Side-chain changes in a minibinder against a putative pterin-4-alpha-carbinolamine dehydratase

The target is a putative pterin-4-alpha-carbinolamine dehydratase from Nitrospirota.

Target sequence: MGLLSMEEVRRKIHDLKGWELYDNMLQKKYSFRTFKSAMQFVNRVAELADSVDHHPDMMINYNRVLLKLMTHSQGGITDRDFNLAQMIDQVEKPTTI

Starting minibinder: SEAAYYKEKFTEYAENPELLDKVYEKQLKQLREYFGNNIELFDDFALDKEEVKKFLKDRAEYADEYMGKSLAAKYGYFSFGLDLELD

The two are predicted to dock like this:
Amino acid sequence: MGLLSMEEVRRKIHDLKGWELYDNMLQKKYSFRTFKSAMQFVNRVAELADSVDHHPDMMINYNRVLLKLMTHSQGGITDRDFNLAQMIDQVEKPTTI
Amino acid sequence: SEAAYYKEKFTEYAENPELLDKVYEKQLKQLREYFGNNIELFDDFALDKEEVKKFLKDRAEYADEYMGKSLAAKYGYFSFGLDLELD
Repeated sequence: MGLLSMEEVRRKIHDLKGWELYDNMLQKKYSFRTFKSAMQFVNRVAELADSVDHHPDMMINYNRVLLKLMTHSQGGITDRDFNLAQMIDQVEKPTTI
Repeated sequence: SEAAYYKEKFTEYAENPELLDKVYEKQLKQLREYFGNNIELFDDFALDKEEVKKFLKDRAEYADEYMGKSLAAKYGYFSFGLDLELD
């Protein structure tokens, strides 16, 4: 229900594609060929976040995107972070480098 | 309009070498503040001047169309994006 232990996080992160544990958050970086493609992806992620009422921290610089997931109310990583990461991995990316 | 304002402003930045240099340096400063000691991520995310020029032009067009308004409404306050306005 709440915070996952580091052992649980390390186990569950193996089920994700390209997410890493950094600074007590799940993070994944993306690079897109165009600004338009990056914005399309970000907006799709925003729609998913709204649908589950759980939102990543997004750092966006032109065609580069960094997503960070954690549960601020719990001060760490929870199953909500993993569920959203899995949903994000299912988003069709229009163009990547 | 707000979209027209940004389109004119960012086009001026992109076409004026002195202003472009200032935007480029502002981008680097913001990235250093965001990434701190994580040099690898900073290097991955830093744009060169030609990329900044493209970003200024593309952002002006995209902000007018749909993406900037939507992003600002959903994530704008807490997602790090470039503040490209010069003081």

Every structure and effect here is predicted, and none rests on a binding measurement.

Round 1 makes Y34L, F45I and Y66W, and the variant scores far below the starting design. In that design, binder Tyr34 rests against target Met59 and Lys68, while binder Phe45 lies across target Lys29, Met59 and Arg64 through Leu66. Binder Tyr66 has no regular partner. The variant cannot be placed reliably on the target. Shrinking two aromatic side chains plausibly costs nonpolar contact, but no single change can be blamed.

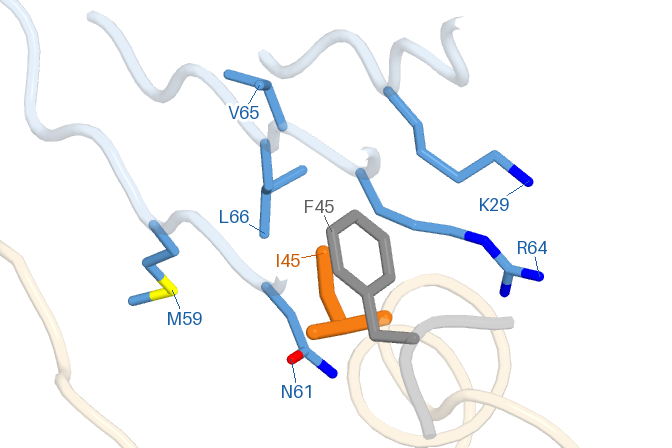
Binder F45I, with the old side chain gray, the new one orange, and target Lys29, Met59, Asn61, Arg64, Val65 and Leu66 blue. Throughout, dashed lines are the polar contacts of just the one model drawn; the description keeps to bonds found in a majority of the models.

Round 2 tries N38D, D44E and R59L, and the predicted effect is positive. Binder Asp38 keeps the hydrogen bond that asparagine made to target Tyr22. Binder Glu44 retains the salt bridge to target Lys29 and, being longer, also lies against it. In helix 4, binder Leu59 settles onto target Phe35, which arginine only grazed, and a greasy side chain seems a natural partner for that ring. The credit cannot be divided here, and all three changes carry forward into the current lead.

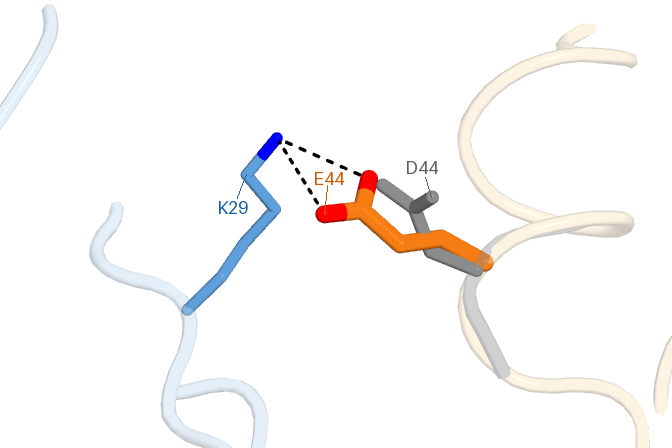
Binder D44E beside target Lys29.

Round 3 adds S79V, which outperforms the current lead in silico. In that design, binder Ser79 sits in a loop with no lasting target contact. Valine leans on target Asn61, and its backbone hydrogen-bonds to that of target Ile60. Beta-branched residues favor an extended backbone, which may help the loop pair with this target strand. The current lead now includes Val79.

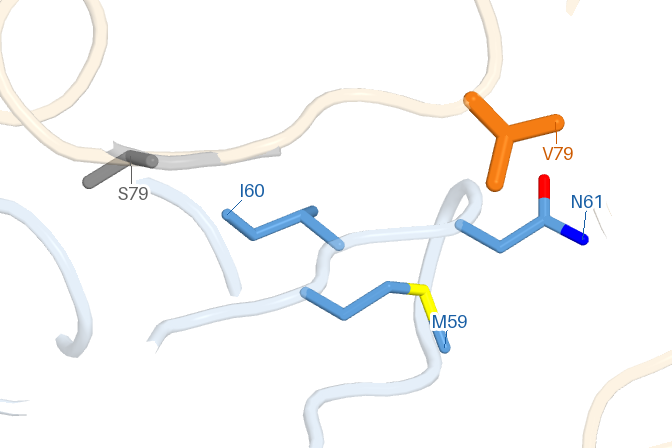
Binder S79V near target Met59, Ile60 and Asn61, with the old binder overlaid on the new pose.

Round 4 combines E51D, L71M and Y75V, and predicted affinity is much lower. Binder Asp51 preserves the salt bridge to target Arg64, so the trouble more likely lies in binder helix 5. There, Leu71 covers target Ala46 and Glu47, while Tyr75 both touches and hydrogen-bonds to target Asp50 and His55. Neither replacement holds a contact, and valine has neither tyrosine's reach nor its hydroxyl. The current lead stays.

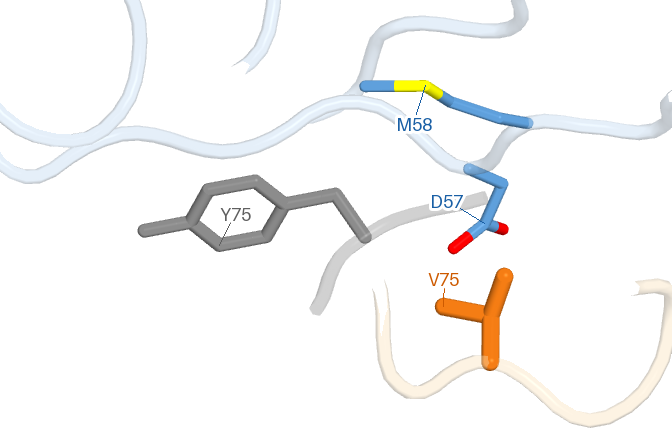
Binder Y75V with target Asp57 and Met58, the old binder overlaid on the new pose.

With E18K, K54Q and F78M, round 5 scores below the current lead. Binder position 18 is off the interface either way, and Gln54 rests on target Tyr62 as lysine did. Binder Phe78, however, sits against target Met39 and Ile60, whereas methionine only brushes Ile60. Some helix 5 contacts also disappear. A broad, rigid ring probably fills this nonpolar patch better, though the change is not tested alone.

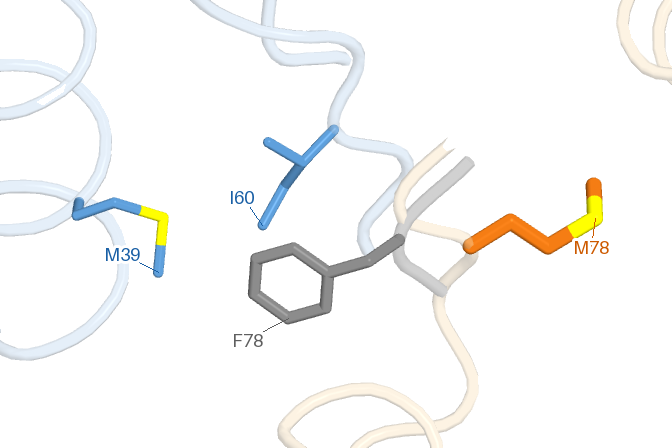
Binder F78M with target Met39 and Ile60.

Round 6 tests A72P, which is predicted to diminish binding. Binder Ala72, in helix 5, nestles against target Val42 and Asn43 and hydrogen-bonds to Asn43 through its backbone. Proline keeps only the Val42 contact, and neighboring binder Leu71 lets go of target Ala46 and Glu47. Proline lacks an amide hydrogen and restricts the backbone, which could explain both the missing bond and the disturbed neighbor.

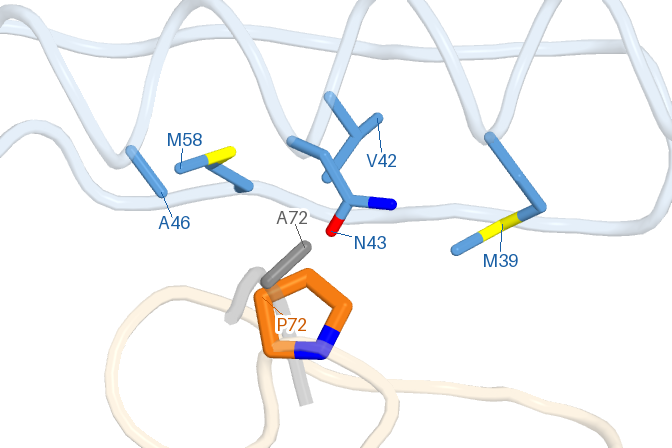
Binder A72P among target Met39, Val42, Asn43, Ala46 and Met58.

Round 7 puts E15N and E18K together with A72P, and the variant underperforms in silico. Binder positions 15 and 18 have no regular target partner before or after. Pro72 now holds no contact, and Leu71 again comes loose, while binder Tyr75 picks up bonds to the backbone of target Ala46 and Met58. Given round 6, the proline is the likeliest cause.

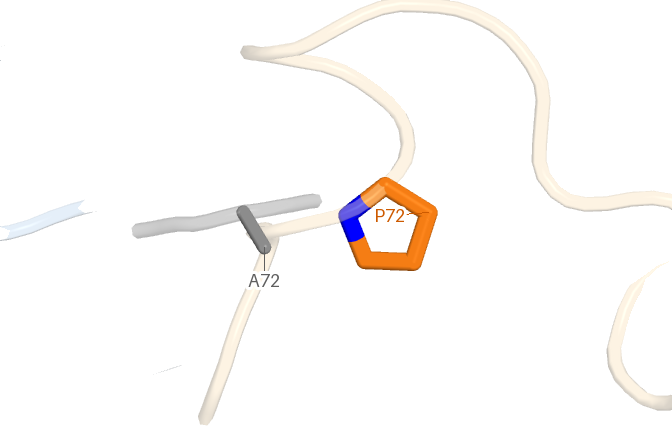
Binder A72P, with the old binder overlaid on the new pose and no target residue near enough to draw.

In round 8 the change is S70G, and the predicted effect is negative. Binder Ser70, in the loop before helix 5, only skims target Met39 and Asn43, and glycine loses even that. Such faint contacts explain little. Perhaps serine steadies the start of the helix, while glycine leaves it too mobile.

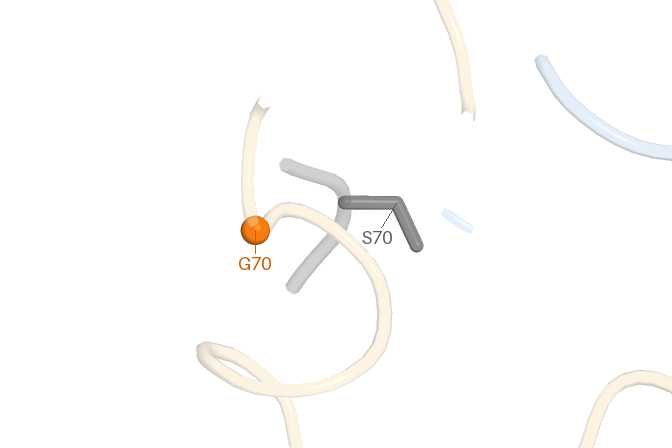
Binder S70G, with the old binder overlaid on the new pose and no target residue within drawing range.

Round 9 brings Y34L, F45Y and V79H, and the variant scores far below the current lead. Binder Tyr45 keeps phenylalanine's contacts and adds a hydrogen bond to the backbone of target Val65, so the ring appears to fit. Binder Leu34 hardly reaches target Met59, where tyrosine sat firmly. Binder His79 gives up valine's backbone pairing with target Ile60 and only glances along the strand. Those two losses are the more plausible causes.

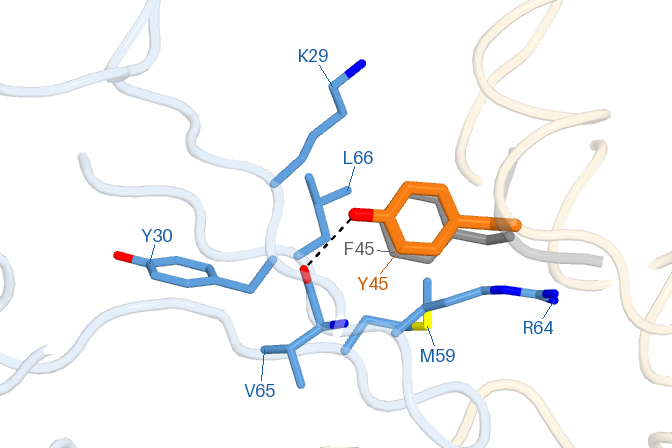
Binder F45Y with target Lys29, Tyr30, Met59, Arg64, Val65 and Leu66.

Round 10 makes A72G, and predicted affinity is sharply lower. Without its methyl group, binder residue 72 no longer engages target Val42 or Asn43. The losses spread to binder Leu71's contact with target Glu47 and binder Tyr77's backbone bond to target Met58. Alanine probably supplies both a snug fit and a stable helix, a combination that neither glycine nor proline offers.

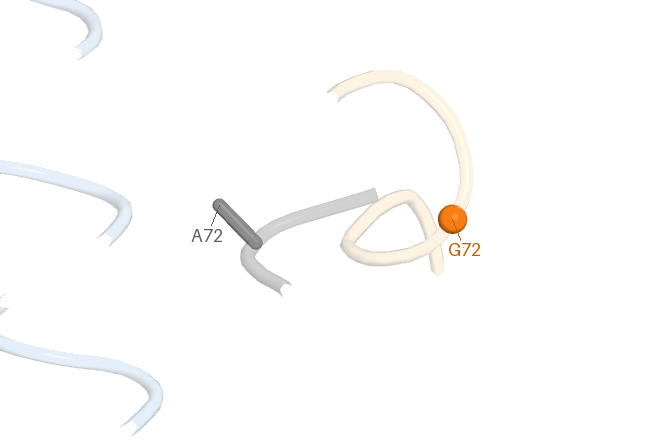
Binder A72G, with the old binder overlaid on the new pose and no target residue close enough to show.

Round 11 joins E44D, L47F and S70D, and together they are predicted to diminish binding. Binder Asp44 still forms the salt bridge to target Lys29, and Asp70 lacks serine's faint contacts. Binder Phe47 meets target Asn61, Tyr62 and Arg64 as leucine did, but binder Glu51, Lys54 and Phe55 lose their holds on target Arg64, Tyr62 and Phe35, respectively. The bulkier ring may be nudging binder helix 4 out of place.

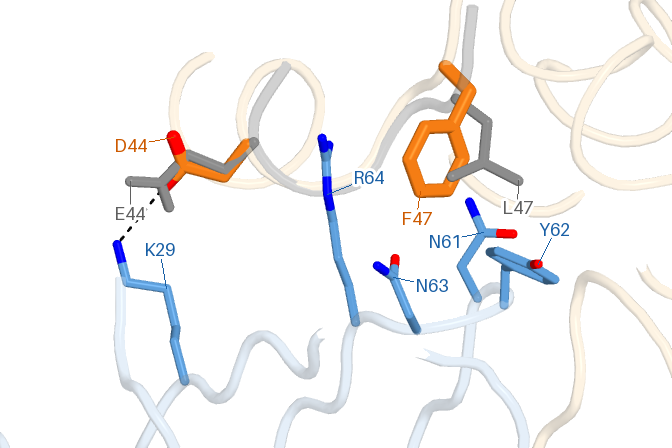
Binder L47F and E44D with target Lys29, Asn61, Tyr62, Asn63 and Arg64.

For round 12, with L47Q, L71K and F78N, the predicted effect is strongly negative. In the current lead, binder Leu47, Leu71 and Phe78 cover separate target patches around Tyr62, Ala46 and Ile60. With all three made polar, no dependable binding pose emerges. Lysine might seem a match for nearby target Glu47 and Asp50, but any such attraction apparently fails to offset the combined loss of hydrophobic surface.

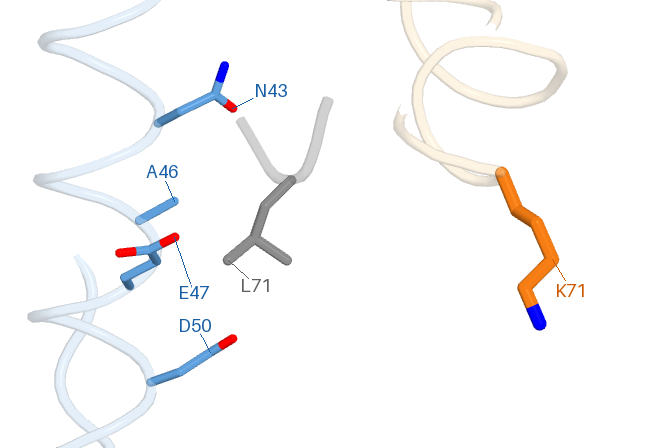
Binder L71K with target Asn43, Ala46, Glu47 and Asp50, the variant overlaid on the earlier design's pose.

Round 13 tests E44D alone, and predicted affinity is about unchanged. Binder Asp44 keeps the salt bridge to target Lys29, while binder Leu41 and Ala46 take over its lost packing on Lys29 and backbone bond to target Arg64. Either acid seems to serve. This suggests that round 2 gained through N38D or R59L, and that round 11 suffered through L47F or S70D. The current lead retains Glu44.

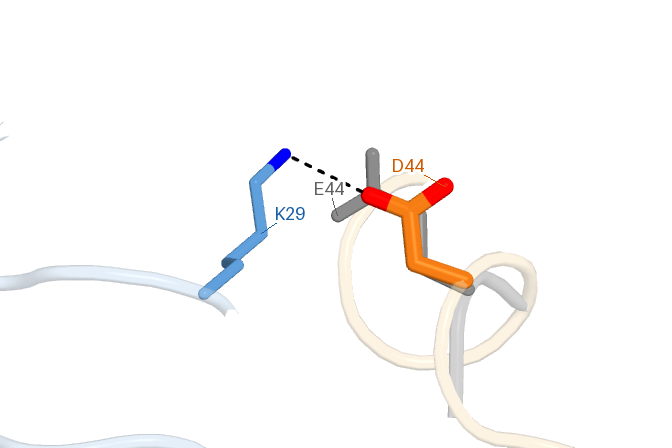
Binder E44D next to target Lys29.

Round 14 applies F35L, F55W and E65L, and the variant underperforms by a wide margin in silico. Binder Phe35 spans target Met59 and Leu66, but leucine only grazes Leu66. Binder Trp55 keeps target Phe35 and Tyr62 and also reaches Asn61, while binder Asp58 stops packing against Tyr62. Binder Leu65 loses glutamate's marginal touch on target Lys36. A gap at binder position 35 and crowding at 55 are both possible explanations.

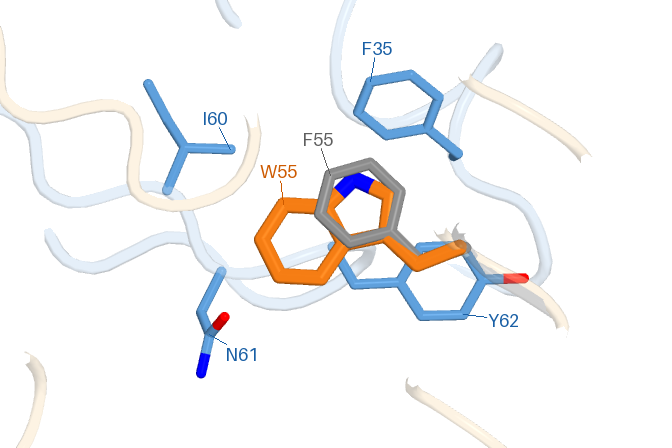
Binder F55W with target Phe35, Ile60, Asn61 and Tyr62.

Round 15 makes D38V, which is predicted to diminish binding greatly. Binder Asp38 hydrogen-bonds to target Tyr22, as the original asparagine did. Valine's side chain cannot, and the variant has no trustworthy placement on the target. Aspartate and asparagine also suit tight turns, so valine may distort this loop as well.

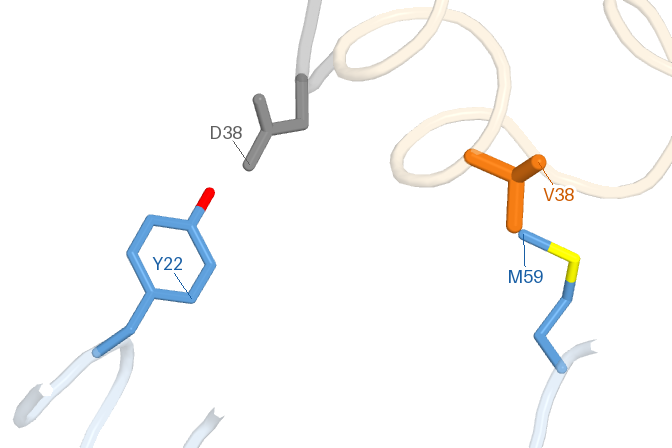
Binder D38V with target Tyr22 and Met59, the variant overlaid on the earlier design's pose.

Round 16 tries L47M, and the variant scores far below the current lead. Binder Met47 still touches target Asn61 and Tyr62 but loses Arg64, and binder Lys54 slips off Tyr62. These modest losses only partly explain so large a drop. Since the phenylalanine variant also fell short, leucine's compact, branched shape may matter beyond its hydrophobicity.

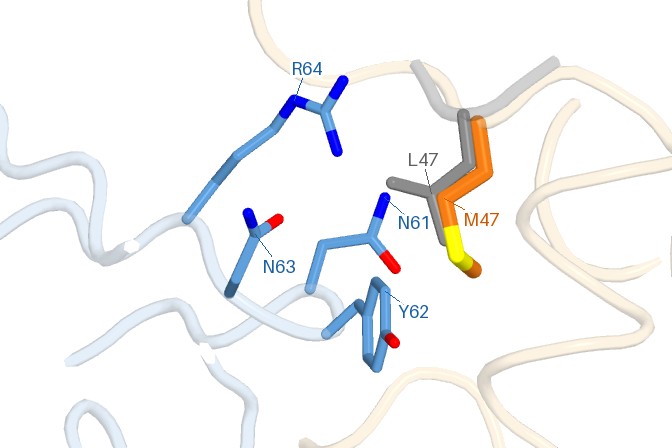
Binder L47M with target Asn61, Tyr62, Asn63 and Arg64.

The best design overall is the one from round 3, carrying N38D, D44E, R59L and S79V. It has a confidently modelled interface and far higher predicted affinity than the start.

Its sequence: SEAAYYKEKFTEYAENPELLDKVYEKQLKQLREYFGNDIELFDEFALDKEEVKKFLKDLAEYADEYMGKSLAAKYGYFVFGLDLELD

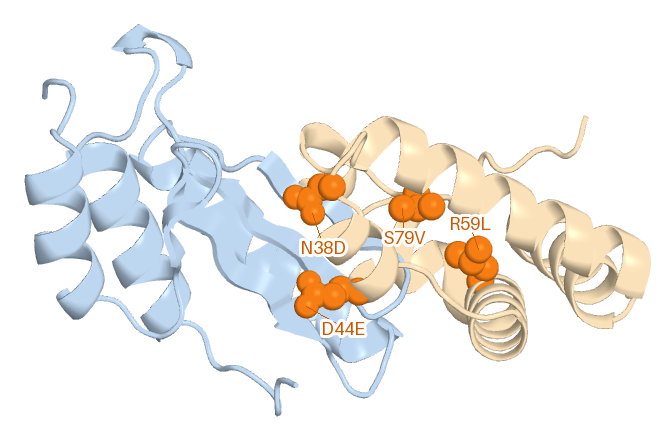
The final complex, with the target pale blue, the binder pale orange and the side chains that differ from the start as orange spheres.

Against this target, the predictions favor well-fitted nonpolar side chains, backed by polar anchors. The clearest evidence, from single changes, supports binder Leu47 against target Asn61, Tyr62 and Arg64, Ala72 against target Val42 and Asn43, and Val79 along the target strand at Ile60. It also supports a small hydrogen-bonding residue at binder position 38 for target Tyr22, and serine over glycine at 70. Either acid at binder position 44 can pair with target Lys29.

Grouped changes suggest, less firmly, keeping binder aromatics at 34, 35 and 45 around target Met59, Phe78 over target Met39 and Ile60, and Leu59 on target Phe35. They also point to binder Leu71 and Tyr75 along the target surface from Ala46 to His55. The predictions disfavor shrinking those rings, making the hydrophobic anchors polar, putting glycine or proline at 72, and treating one greasy side chain as interchangeable with another.